# Antibody Fv substitutions against ribosomal protein uS15

The target was small ribosomal subunit protein uS15 from Leptospira borgpetersenii serovar Hardjo-bovis.

Target sequence: MIAAEQKKQIISNFARKAGDTGSTEVQIALIDARIKELNEHFKSHKKDFHSKTGLLRLVGKRKKLLDYLKRTELDRYKKLIETLGLRK

Starting Fv, with heavy (HC) and light (LC) chains each numbered sequentially: VH: EVQLVESGGGLVQPGGSLRLSCAASGFTLSSFFMNWVRQAPGKGLEWVGQIIKIYPDYTTHYAESVKGRFTISRDDSKNSLYLQMNSLKTEDTAVYYCARINLYRSETFYWGQGTTVTVSS VL: DIVMTQTPLSLSVTPGQPASISCKSSQSLLYSDGTNYLNWVLQKPGQSPQRLIYEASNRDSGVPDRFSGSGSGTDFTLKISRVEAEDVGVYYCMQERLSLTFGQGTKLEIK

Modelled complex:
Amino acid sequence: MIAAEQKKQIISNFARKAGDTGSTEVQIALIDARIKELNEHFKSHKKDFHSKTGLLRLVGKRKKLLDYLKRTELDRYKKLIETLGLRK
Amino acid sequence: EVQLVESGGGLVQPGGSLRLSCAASGFTLSSFFMNWVRQAPGKGLEWVGQIIKIYPDYTTHYAESVKGRFTISRDDSKNSLYLQMNSLKTEDTAVYYCARINLYRSETFYWGQGTTVTVSS
Amino acid sequence: DIVMTQTPLSLSVTPGQPASISCKSSQSLLYSDGTNYLNWVLQKPGQSPQRLIYEASNRDSGVPDRFSGSGSGTDFTLKISRVEAEDVGVYYCMQERLSLTFGQGTKLEIK
Repeated sequence: MIAAEQKKQIISNFARKAGDTGSTEVQIALIDARIKELNEHFKSHKKDFHSKTGLLRLVGKRKKLLDYLKRTELDRYKKLIETLGLRK
Repeated sequence: EVQLVESGGGLVQPGGSLRLSCAASGFTLSSFFMNWVRQAPGKGLEWVGQIIKIYPDYTTHYAESVKGRFTISRDDSKNSLYLQMNSLKTEDTAVYYCARINLYRSETFYWGQGTTVTVSS
Repeated sequence: DIVMTQTPLSLSVTPGQPASISCKSSQSLLYSDGTNYLNWVLQKPGQSPQRLIYEASNRDSGVPDRFSGSGSGTDFTLKISRVEAEDVGVYYCMQERLSLTFGQGTKLEIK
């Protein structure tokens, strides 16, 4: 679980304008932070089966949102994946 | 309240190295997009590079004029940003600013007072 | 890289008269959502830079309403409706679409 203050900072950094708490970029950035946090957890807890199931669900949700953003707002998608380090 | 204070500037010979510091107060530096910008004497502003938080790590980007010679880093425990400058050239002579500038949304725009780097024989 | 070109590079204005500064970008700064990632920045003598205009046309907090920004895509303009003595300094356009780049600057002086 990302701490409430860290969550506020992520929202502030990825909001497209003041007051934007629910844009696709904000949602993707929050999920991405949680995925990265869980990946760090697994480096030291390789047998935590419940957290692995949660990770896979989050990866799927991030992919759906990224696919939506790519389809509807290609410029925003490109900027976001570069910023988050998700480019291949 | 929000403050950025640069330090570590000075005189250095071509080919030398120097490390600049930027102390942040009033916010958690690691949660924001941070930049270095420089201004040569009598010249305009030139972006140097940025550091962006990508949990658990960060991503850095650099202007072509400094790529391979300059490295941006930070120390979260000291709430400080750093610019390591190697293989310095006379054209690197400038006032160096750290700045909080977000690429995704416009927010209040914060700059430090700058620190002067002089590269000459 | 996106190249930012300002004109004029120097401007001498009688107090109370208008001033206008042009900025052209080598690539469009307009996103598909209608946002232009273009800022105007002022560096007064001996001071750190401060933002005047963001997203091409929005005044930053505390910026007098005599400053206005306009334009879209590749062509942008900063206007000062009535120049005052405190407006002296160097004005930069700055793009945020891909990394950060600045125009050459426009030095505003009082005649």

All structures and outcomes here were computed, and none was confirmed by experiment.

## Round 1: HC L103P and Y104F

Both substitutions lay in CDR-H3, whose original contacts were unknown because the starting design could not be placed reliably. With them, engagement was predicted to improve, and this design became the running best. HC Pro103 made a backbone hydrogen bond to target Lys79, and HC Phe104 nestled among target Phe14, Lys79, Leu80 and Thr83. Proline may have stiffened the loop, while the largely nonpolar pocket probably suited a ring without a hydroxyl.

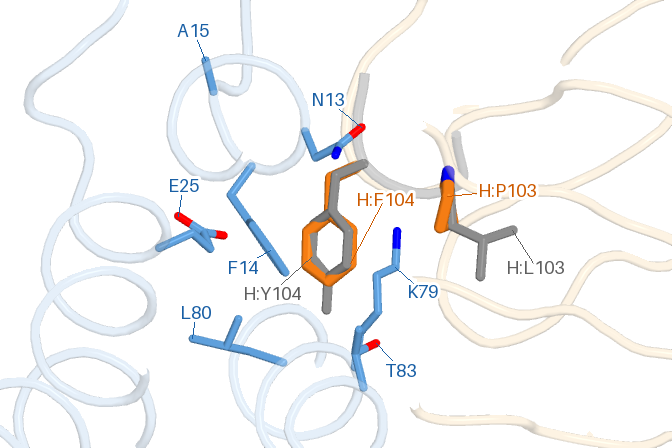
HC L103P and Y104F near target Phe14, Lys79 and Thr83, with old side chains gray, new ones orange and target residues blue. Here and below, any dashes link polar atoms that lie close in one sampled model; the text goes by what most predictions agree on, which may be fewer bonds.

## Round 2: HC Y55E, LC R97D and L98N

HC Tyr55 (CDR-H2) had rested against target Gln6 and Glu37. In CDR-L3, LC Arg97 had formed a salt bridge with target Asp75, and LC Leu98 had touched target Lys79. In silico, the substitutions lowered affinity and were dropped. No reliable pose remained, plausibly because both new carboxylates faced acidic target residues.

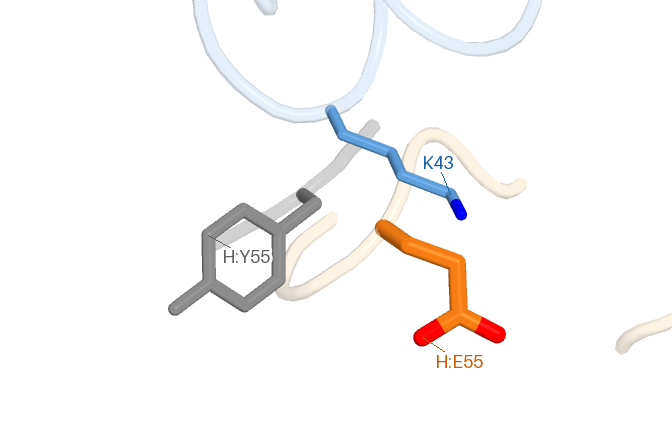
HC Y55E near target Lys43, with the old binder laid onto the new pose.

## Round 3: HC T59S and F104N

HC Thr59 (CDR-H2) had grazed target Glu82 and Thr83, while HC Phe104 had filled the pocket. Engineered into the running best, the pair loosened predicted binding and was discarded. The binder's placement became uncertain, probably because a small polar amide could not replace the ring.

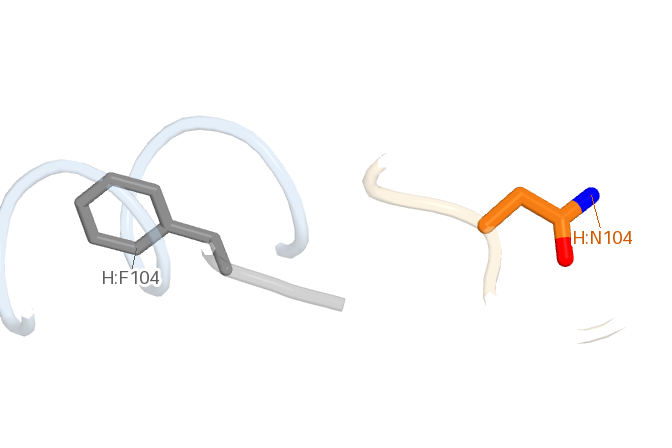
HC F104N, with the old binder superposed on the new pose and no target residue close enough to draw.

## Round 4: HC F32Y and R105N, LC S99R

HC Phe32 (CDR-H1) had brushed target Asn13, HC Arg105 had lain against target Arg16, and LC Ser99 had lacked a steady partner. With these substitutions, predicted engagement rose greatly, and all were carried forward.

HC Asn105 hydrogen-bonded to the backbone of target Ser12 and Ala15 while still touching Arg16. LC Arg99 formed a salt bridge with target Glu82, and HC Tyr32 stayed peripheral. Removing a like-charge contact and adding an opposite-charge pair could both have helped.

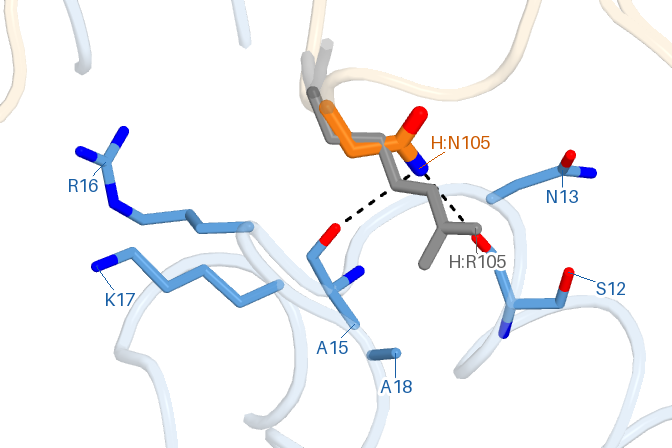
HC R105N beside target Ser12, Ala15 and Arg16.

## Round 5: HC I52T and F104E, LC R99N

HC Ile52 had skimmed target Asn13 and Thr83, HC Phe104 had occupied the pocket, and LC Arg99 had paired with target Glu82. Computed affinity fell sharply, so the running best stood. No credible pose emerged. Glutamate probably fitted poorly in a greasy pocket bordered by target Glu25, and asparagine could not sustain the salt bridge.

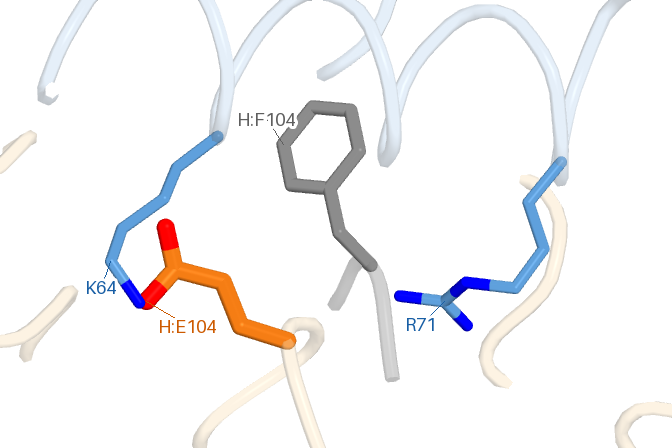
HC F104E near target Lys64 and Arg71, with the old binder overlaid on the new pose.

## Round 6: HC N102D, N105Y and S106Q, LC L98R

HC Asn102 and Asn105 had bonded to the target backbone at Ser12, Asn13 and Ala15. HC Ser106 had lacked stable contacts, and LC Leu98 had grazed target Asp75, Lys78 and Lys79. The substitutions greatly loosened modelled binding and were dropped. The pose became unreliable, perhaps through lost amide hydrogen bonds or an arginine approaching two target lysines.

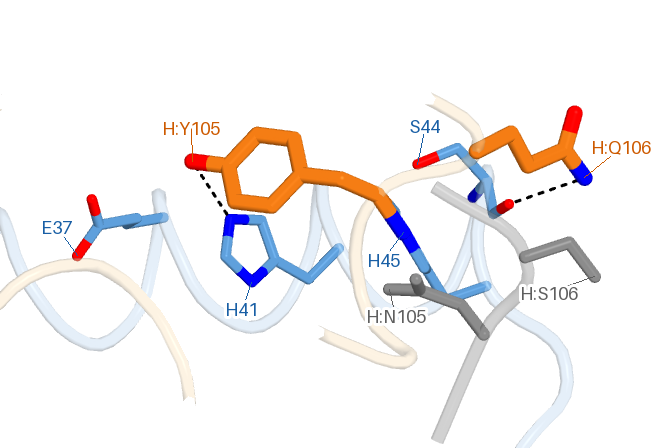
HC N105Y and S106Q near target Glu37, His41 and His45, with the old binder laid onto the new pose.

## Round 7: HC Q50S and P103Q

HC Gln50 had made no lasting contact, and the HC Pro103 backbone had bonded to target Lys79. With this pair, engagement was predicted to suffer, and neither was kept. HC Gln103 retained the bond, but HC Ile54 and Tyr55 left target Lys36. Losing proline's rigidity may have shifted the fit.

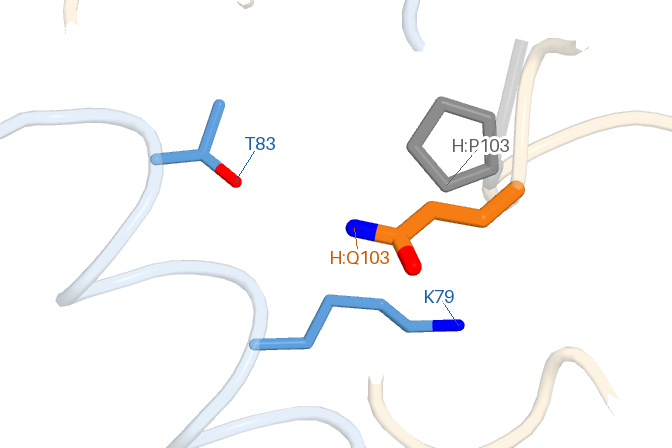
HC P103Q beside target Lys79 and Thr83.

## Round 8: LC Y37S and E96K

LC Tyr37 (CDR-L1) had brushed target Arg16, and LC Glu96 had made a backbone hydrogen bond to target Lys79. In silico, affinity hardly changed, and the running best stayed. LC Ser37 found no partner, while LC Lys96 kept the bond. The charge reversal was probably tolerated because that contact used the main chain.

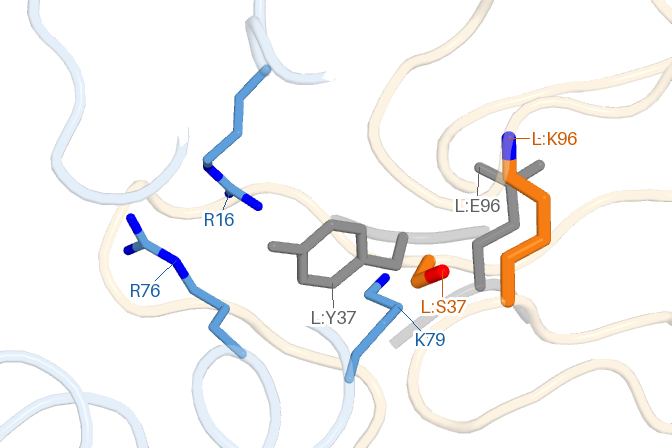
LC Y37S and E96K with target Arg16, Arg76 and Lys79.

## Round 9: LC N36S, R97L and R99P

LC Asn36 had lacked a partner. LC Arg97 had formed salt bridges with target Glu73 and Asp75, and LC Arg99 with target Glu82. The substitutions roughly preserved predicted binding but were not adopted. LC Leu97 lay against target Asp75 and Lys79, and the bridges vanished. New HC contacts with target Gln9, Asn13 and Lys36 may have compensated.

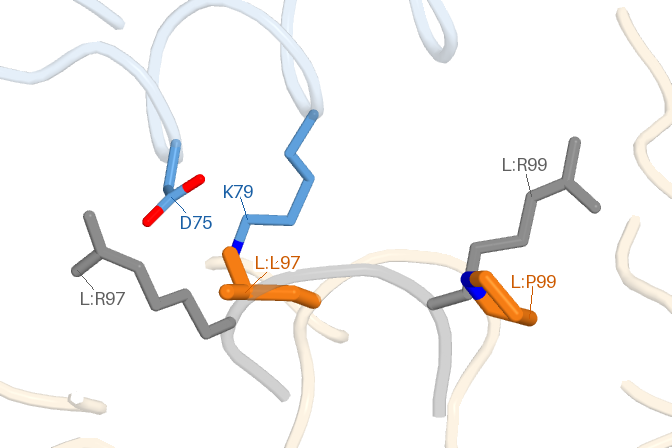
LC R97L and R99P near target Asp75 and Lys79, with the old binder superposed on the new pose.

## Round 10: HC D57Y, LC T35I, E96K and R97Y

HC Asp57 had made no steady contact, and LC Thr35 had grazed target Lys17. LC Glu96 and Arg97 had bonded to target Lys79, the arginine also pairing with target Glu73 and Asp75. With this set, predicted engagement improved, giving a new running best.

HC Tyr57 lay against target Lys36 and hydrogen-bonded to Glu40, and LC Ile35 met target Lys17. LC Tyr97 hydrogen-bonded to target Asp75, while LC Lys96 kept its backbone bond. Added packing along lysine side chains plausibly helped, though no substitution was isolated.

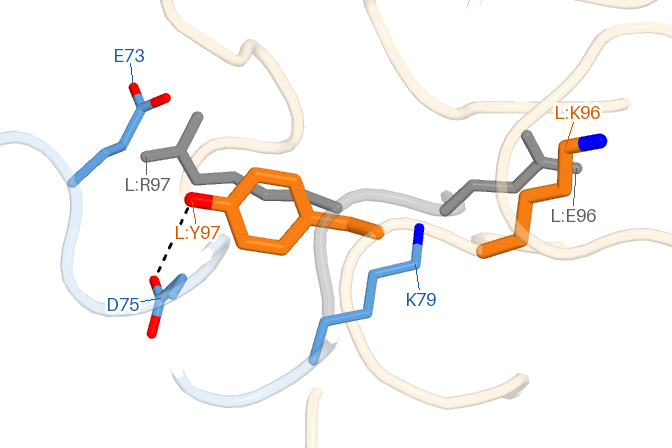
LC E96K and R97Y with target Glu73, Asp75 and Lys79.

## Round 11: HC Y55I and N102S

HC Tyr55 had touched target Gln6 and Glu37, and HC Asn102 had hydrogen-bonded to target Asn13. Computed affinity fell, and the pair was rejected. HC Ile55 reached only target Gln6, and HC Ser102 lost the hydrogen bonds. Both replacements were probably too short.

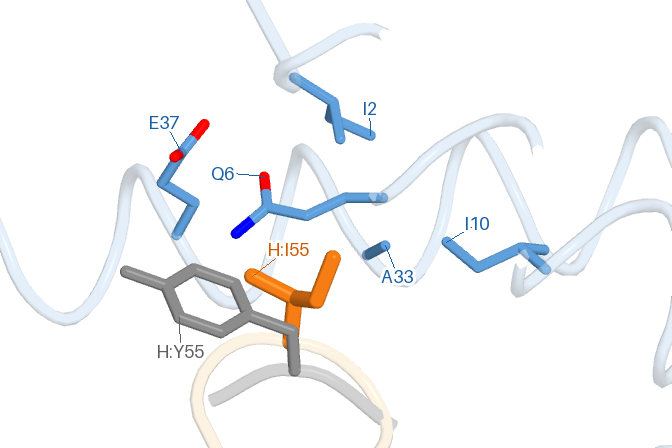
HC Y55I near target Ile2, Gln6 and Glu37.

## Round 12: HC Y57Q and F104W, LC Y97H

HC Tyr57 had engaged target Lys36 and Glu40, HC Phe104 the pocket, and LC Tyr97 target Asp75 and Lys79. Built into the running best, the substitutions greatly loosened predicted binding and were discarded. The new residues kept those partners, and HC Trp104 even added a hydrogen bond to target Thr83, so their contacts explained little. The bulkier indole may have displaced CDR-H2, which lost some packing.

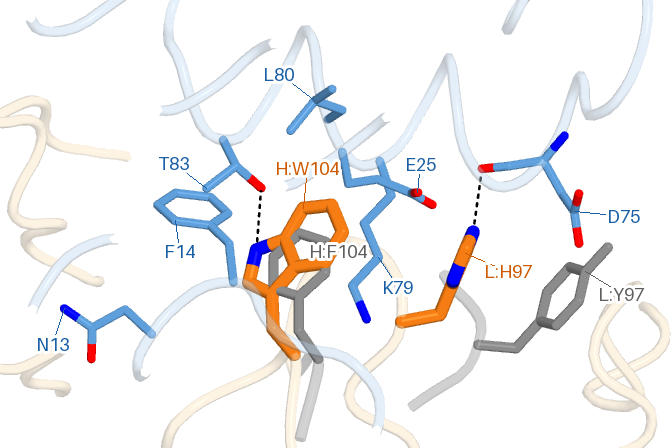
HC F104W and LC Y97H with target Phe14, Asp75, Lys79 and Thr83.

## Round 13: HC P56K and F109M

HC Pro56 had rested on target Lys36 and Glu40, while HC Phe109 (CDR-H3) had lacked stable contacts. With both substitutions, engagement was expected to improve, and they joined the running best. Neither new residue steadily touched the target, but HC Tyr55 exchanged target Gln6 for Ile2, Lys36 and Glu40. The benefit may have come indirectly, from loop repositioning.

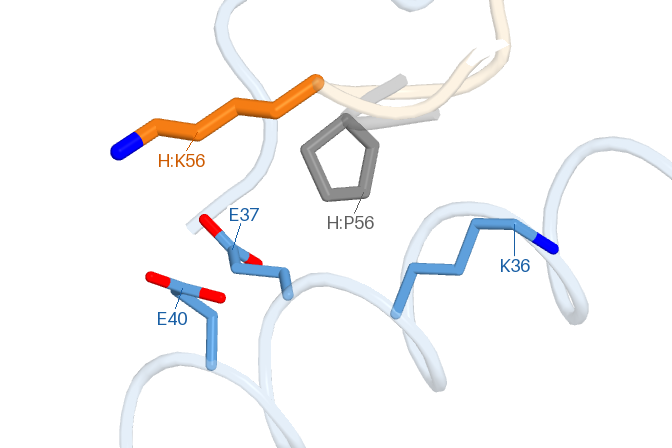
HC P56K near target Lys36, Glu37 and Glu40.

## Round 14: LC D33S, I35S and Y37S

In CDR-L1, LC Asp33 and Tyr37 had held target Arg16 by a salt bridge and a hydrogen bond, and LC Ile35 had touched target Lys17. In silico, affinity was about unchanged, and the running best stood. The serines made glancing contacts at most, suggesting that this patch contributed little or that new hydrogen bonds to target Gln9 and Lys79 compensated.

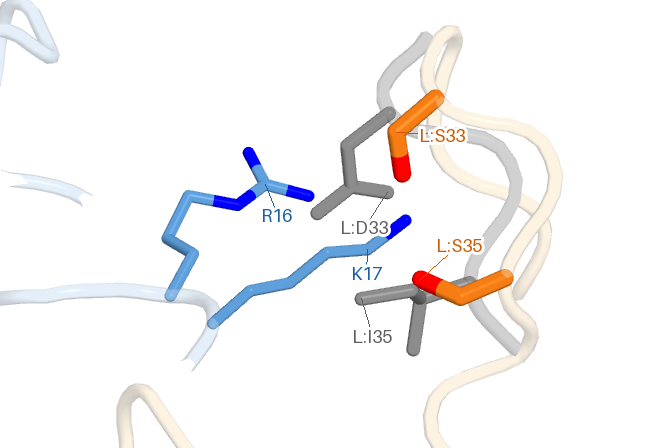
LC D33S and I35S beside target Arg16 and Lys17.

## Round 15: HC Y32H and N105R, LC Y37S

HC Tyr32 had brushed target Asn13, HC Asn105 had bonded to target Ser12 and Ala15, and LC Tyr37 to target Arg16. The substitutions probably loosened modelled binding and were not kept. HC Arg105 held target Ser12 but lost Ala15, and its charge beside target Arg16 may have been unfavorable.

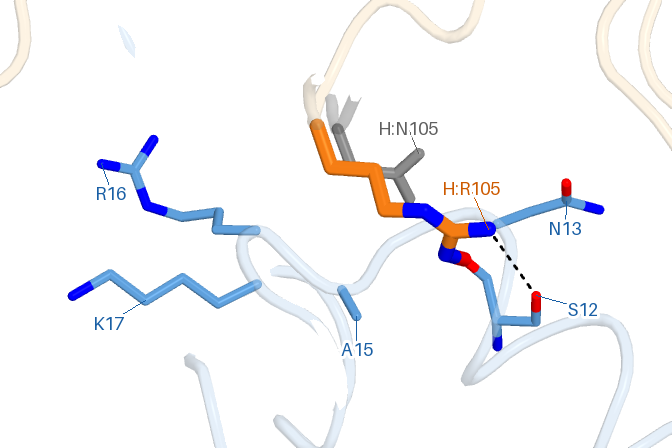
HC N105R with target Ser12, Ala15 and Arg16.

## Round 16: LC D33S and L98I

LC Asp33 had paired with target Arg16, and LC Leu98 had lain against target Asp75 and Lys79. With this pair, predicted engagement was severely impaired, and both were dropped. LC Ser33 hydrogen-bonded to target Arg16, LC Ile98 traded target Asp75 for Lys78, and HC Ile54 lost much of its packing. Since LC D33S was tolerated in round 14, isoleucine's branching near the backbone was the likelier cause, though untested alone.

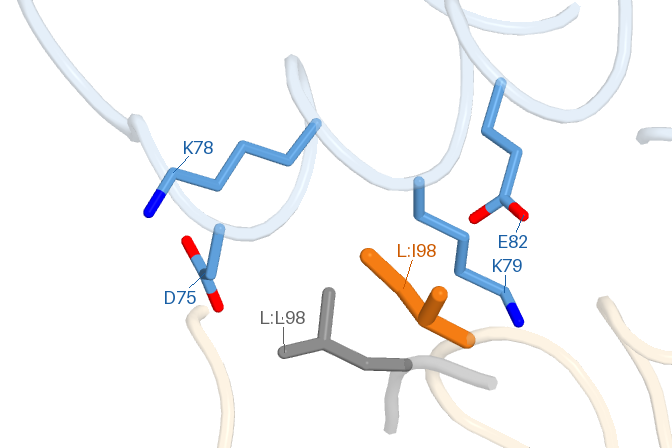
LC L98I near target Asp75, Lys78 and Lys79.

## Round 17: HC N102L and P103Q, LC Y37H

HC Asn102, HC Pro103 and LC Tyr37 had hydrogen-bonded to target Asn13, Lys79 and Arg16, respectively. Computed affinity dropped steeply, and the running best stayed. Only the bond to target Lys79 survived. Leucine's lack of a polar group and the loss of proline may both have hurt, consistent with rounds 11 and 7.

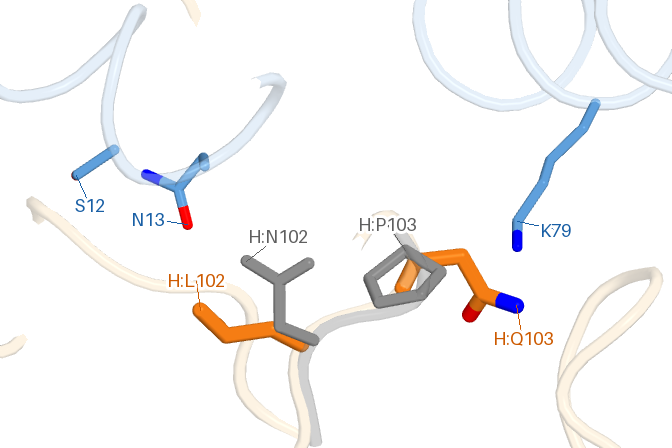
HC N102L and P103Q with target Ser12, Asn13 and Lys79.

## Round 18: LC Y31N and S32H

LC Tyr31 had covered target Glu73, Asp75 and Arg76, and LC Ser32 had hydrogen-bonded to target Glu73. Engineered into the running best, the pair roughly preserved predicted binding and was not adopted. LC Asn31 kept only target Arg76, and LC His32 touched target Glu73 without bonding, suggesting a tolerant edge.

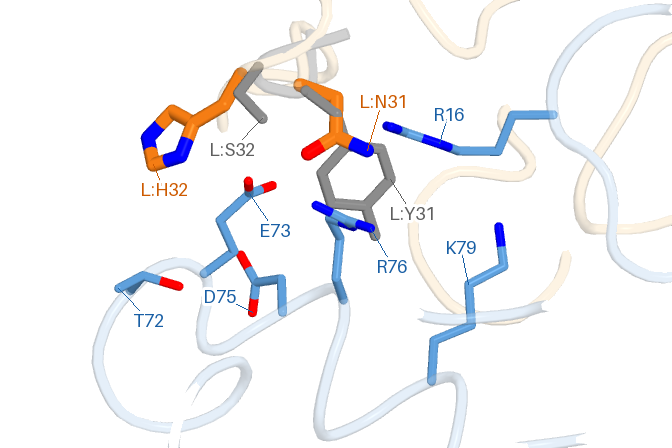
LC Y31N and S32H near target Glu73, Asp75 and Arg76.

## Final design

The best design came from round 13 and was predicted to bind far better than the start. It carried HC F32Y, P56K, D57Y, L103P, Y104F, R105N and F109M, with LC T35I, E96K, R97Y and S99R.

Final sequence: VH: EVQLVESGGGLVQPGGSLRLSCAASGFTLSSYFMNWVRQAPGKGLEWVGQIIKIYKYYTTHYAESVKGRFTISRDDSKNSLYLQMNSLKTEDTAVYYCARINPFNSETMYWGQGTTVTVSS VL: DIVMTQTPLSLSVTPGQPASISCKSSQSLLYSDGINYLNWVLQKPGQSPQRLIYEASNRDSGVPDRFSGSGSGTDFTLKISRVEAEDVGVYYCMQKYLRLTFGQGTKLEIK

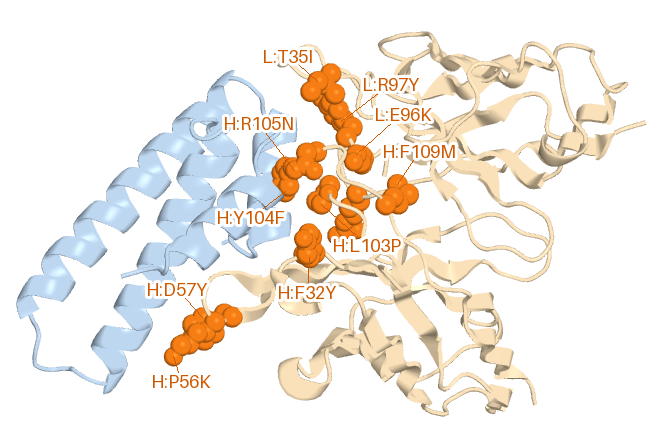
The final complex, with the target pale blue, the binder pale orange and side chains that differ from the start as orange spheres.

## What the predictions favored

The predictions favored a CDR-H3 core with HC Phe104 in the pocket formed by target Phe14, Lys79, Leu80 and Thr83, HC Pro103 beside it, and the amides of HC Asn102 and Asn105 bonding to the target backbone. HC Ile54, Tyr55 and Tyr57 added nonpolar and aromatic packing around target Lys36 to Glu40. LC Tyr97, Leu98 and Arg99 covered target Asp75, Lys79 and Glu82, although the LC salt bridges and much of CDR-L1 appeared replaceable.

Because substitutions came in groups, individual preferences remained inferences. The predictions argued against polar or larger residues at HC 104, replacing HC Tyr55, Asn102, Pro103, Asn105 or LC Leu98, and placing acids opposite target Glu37 and Asp75.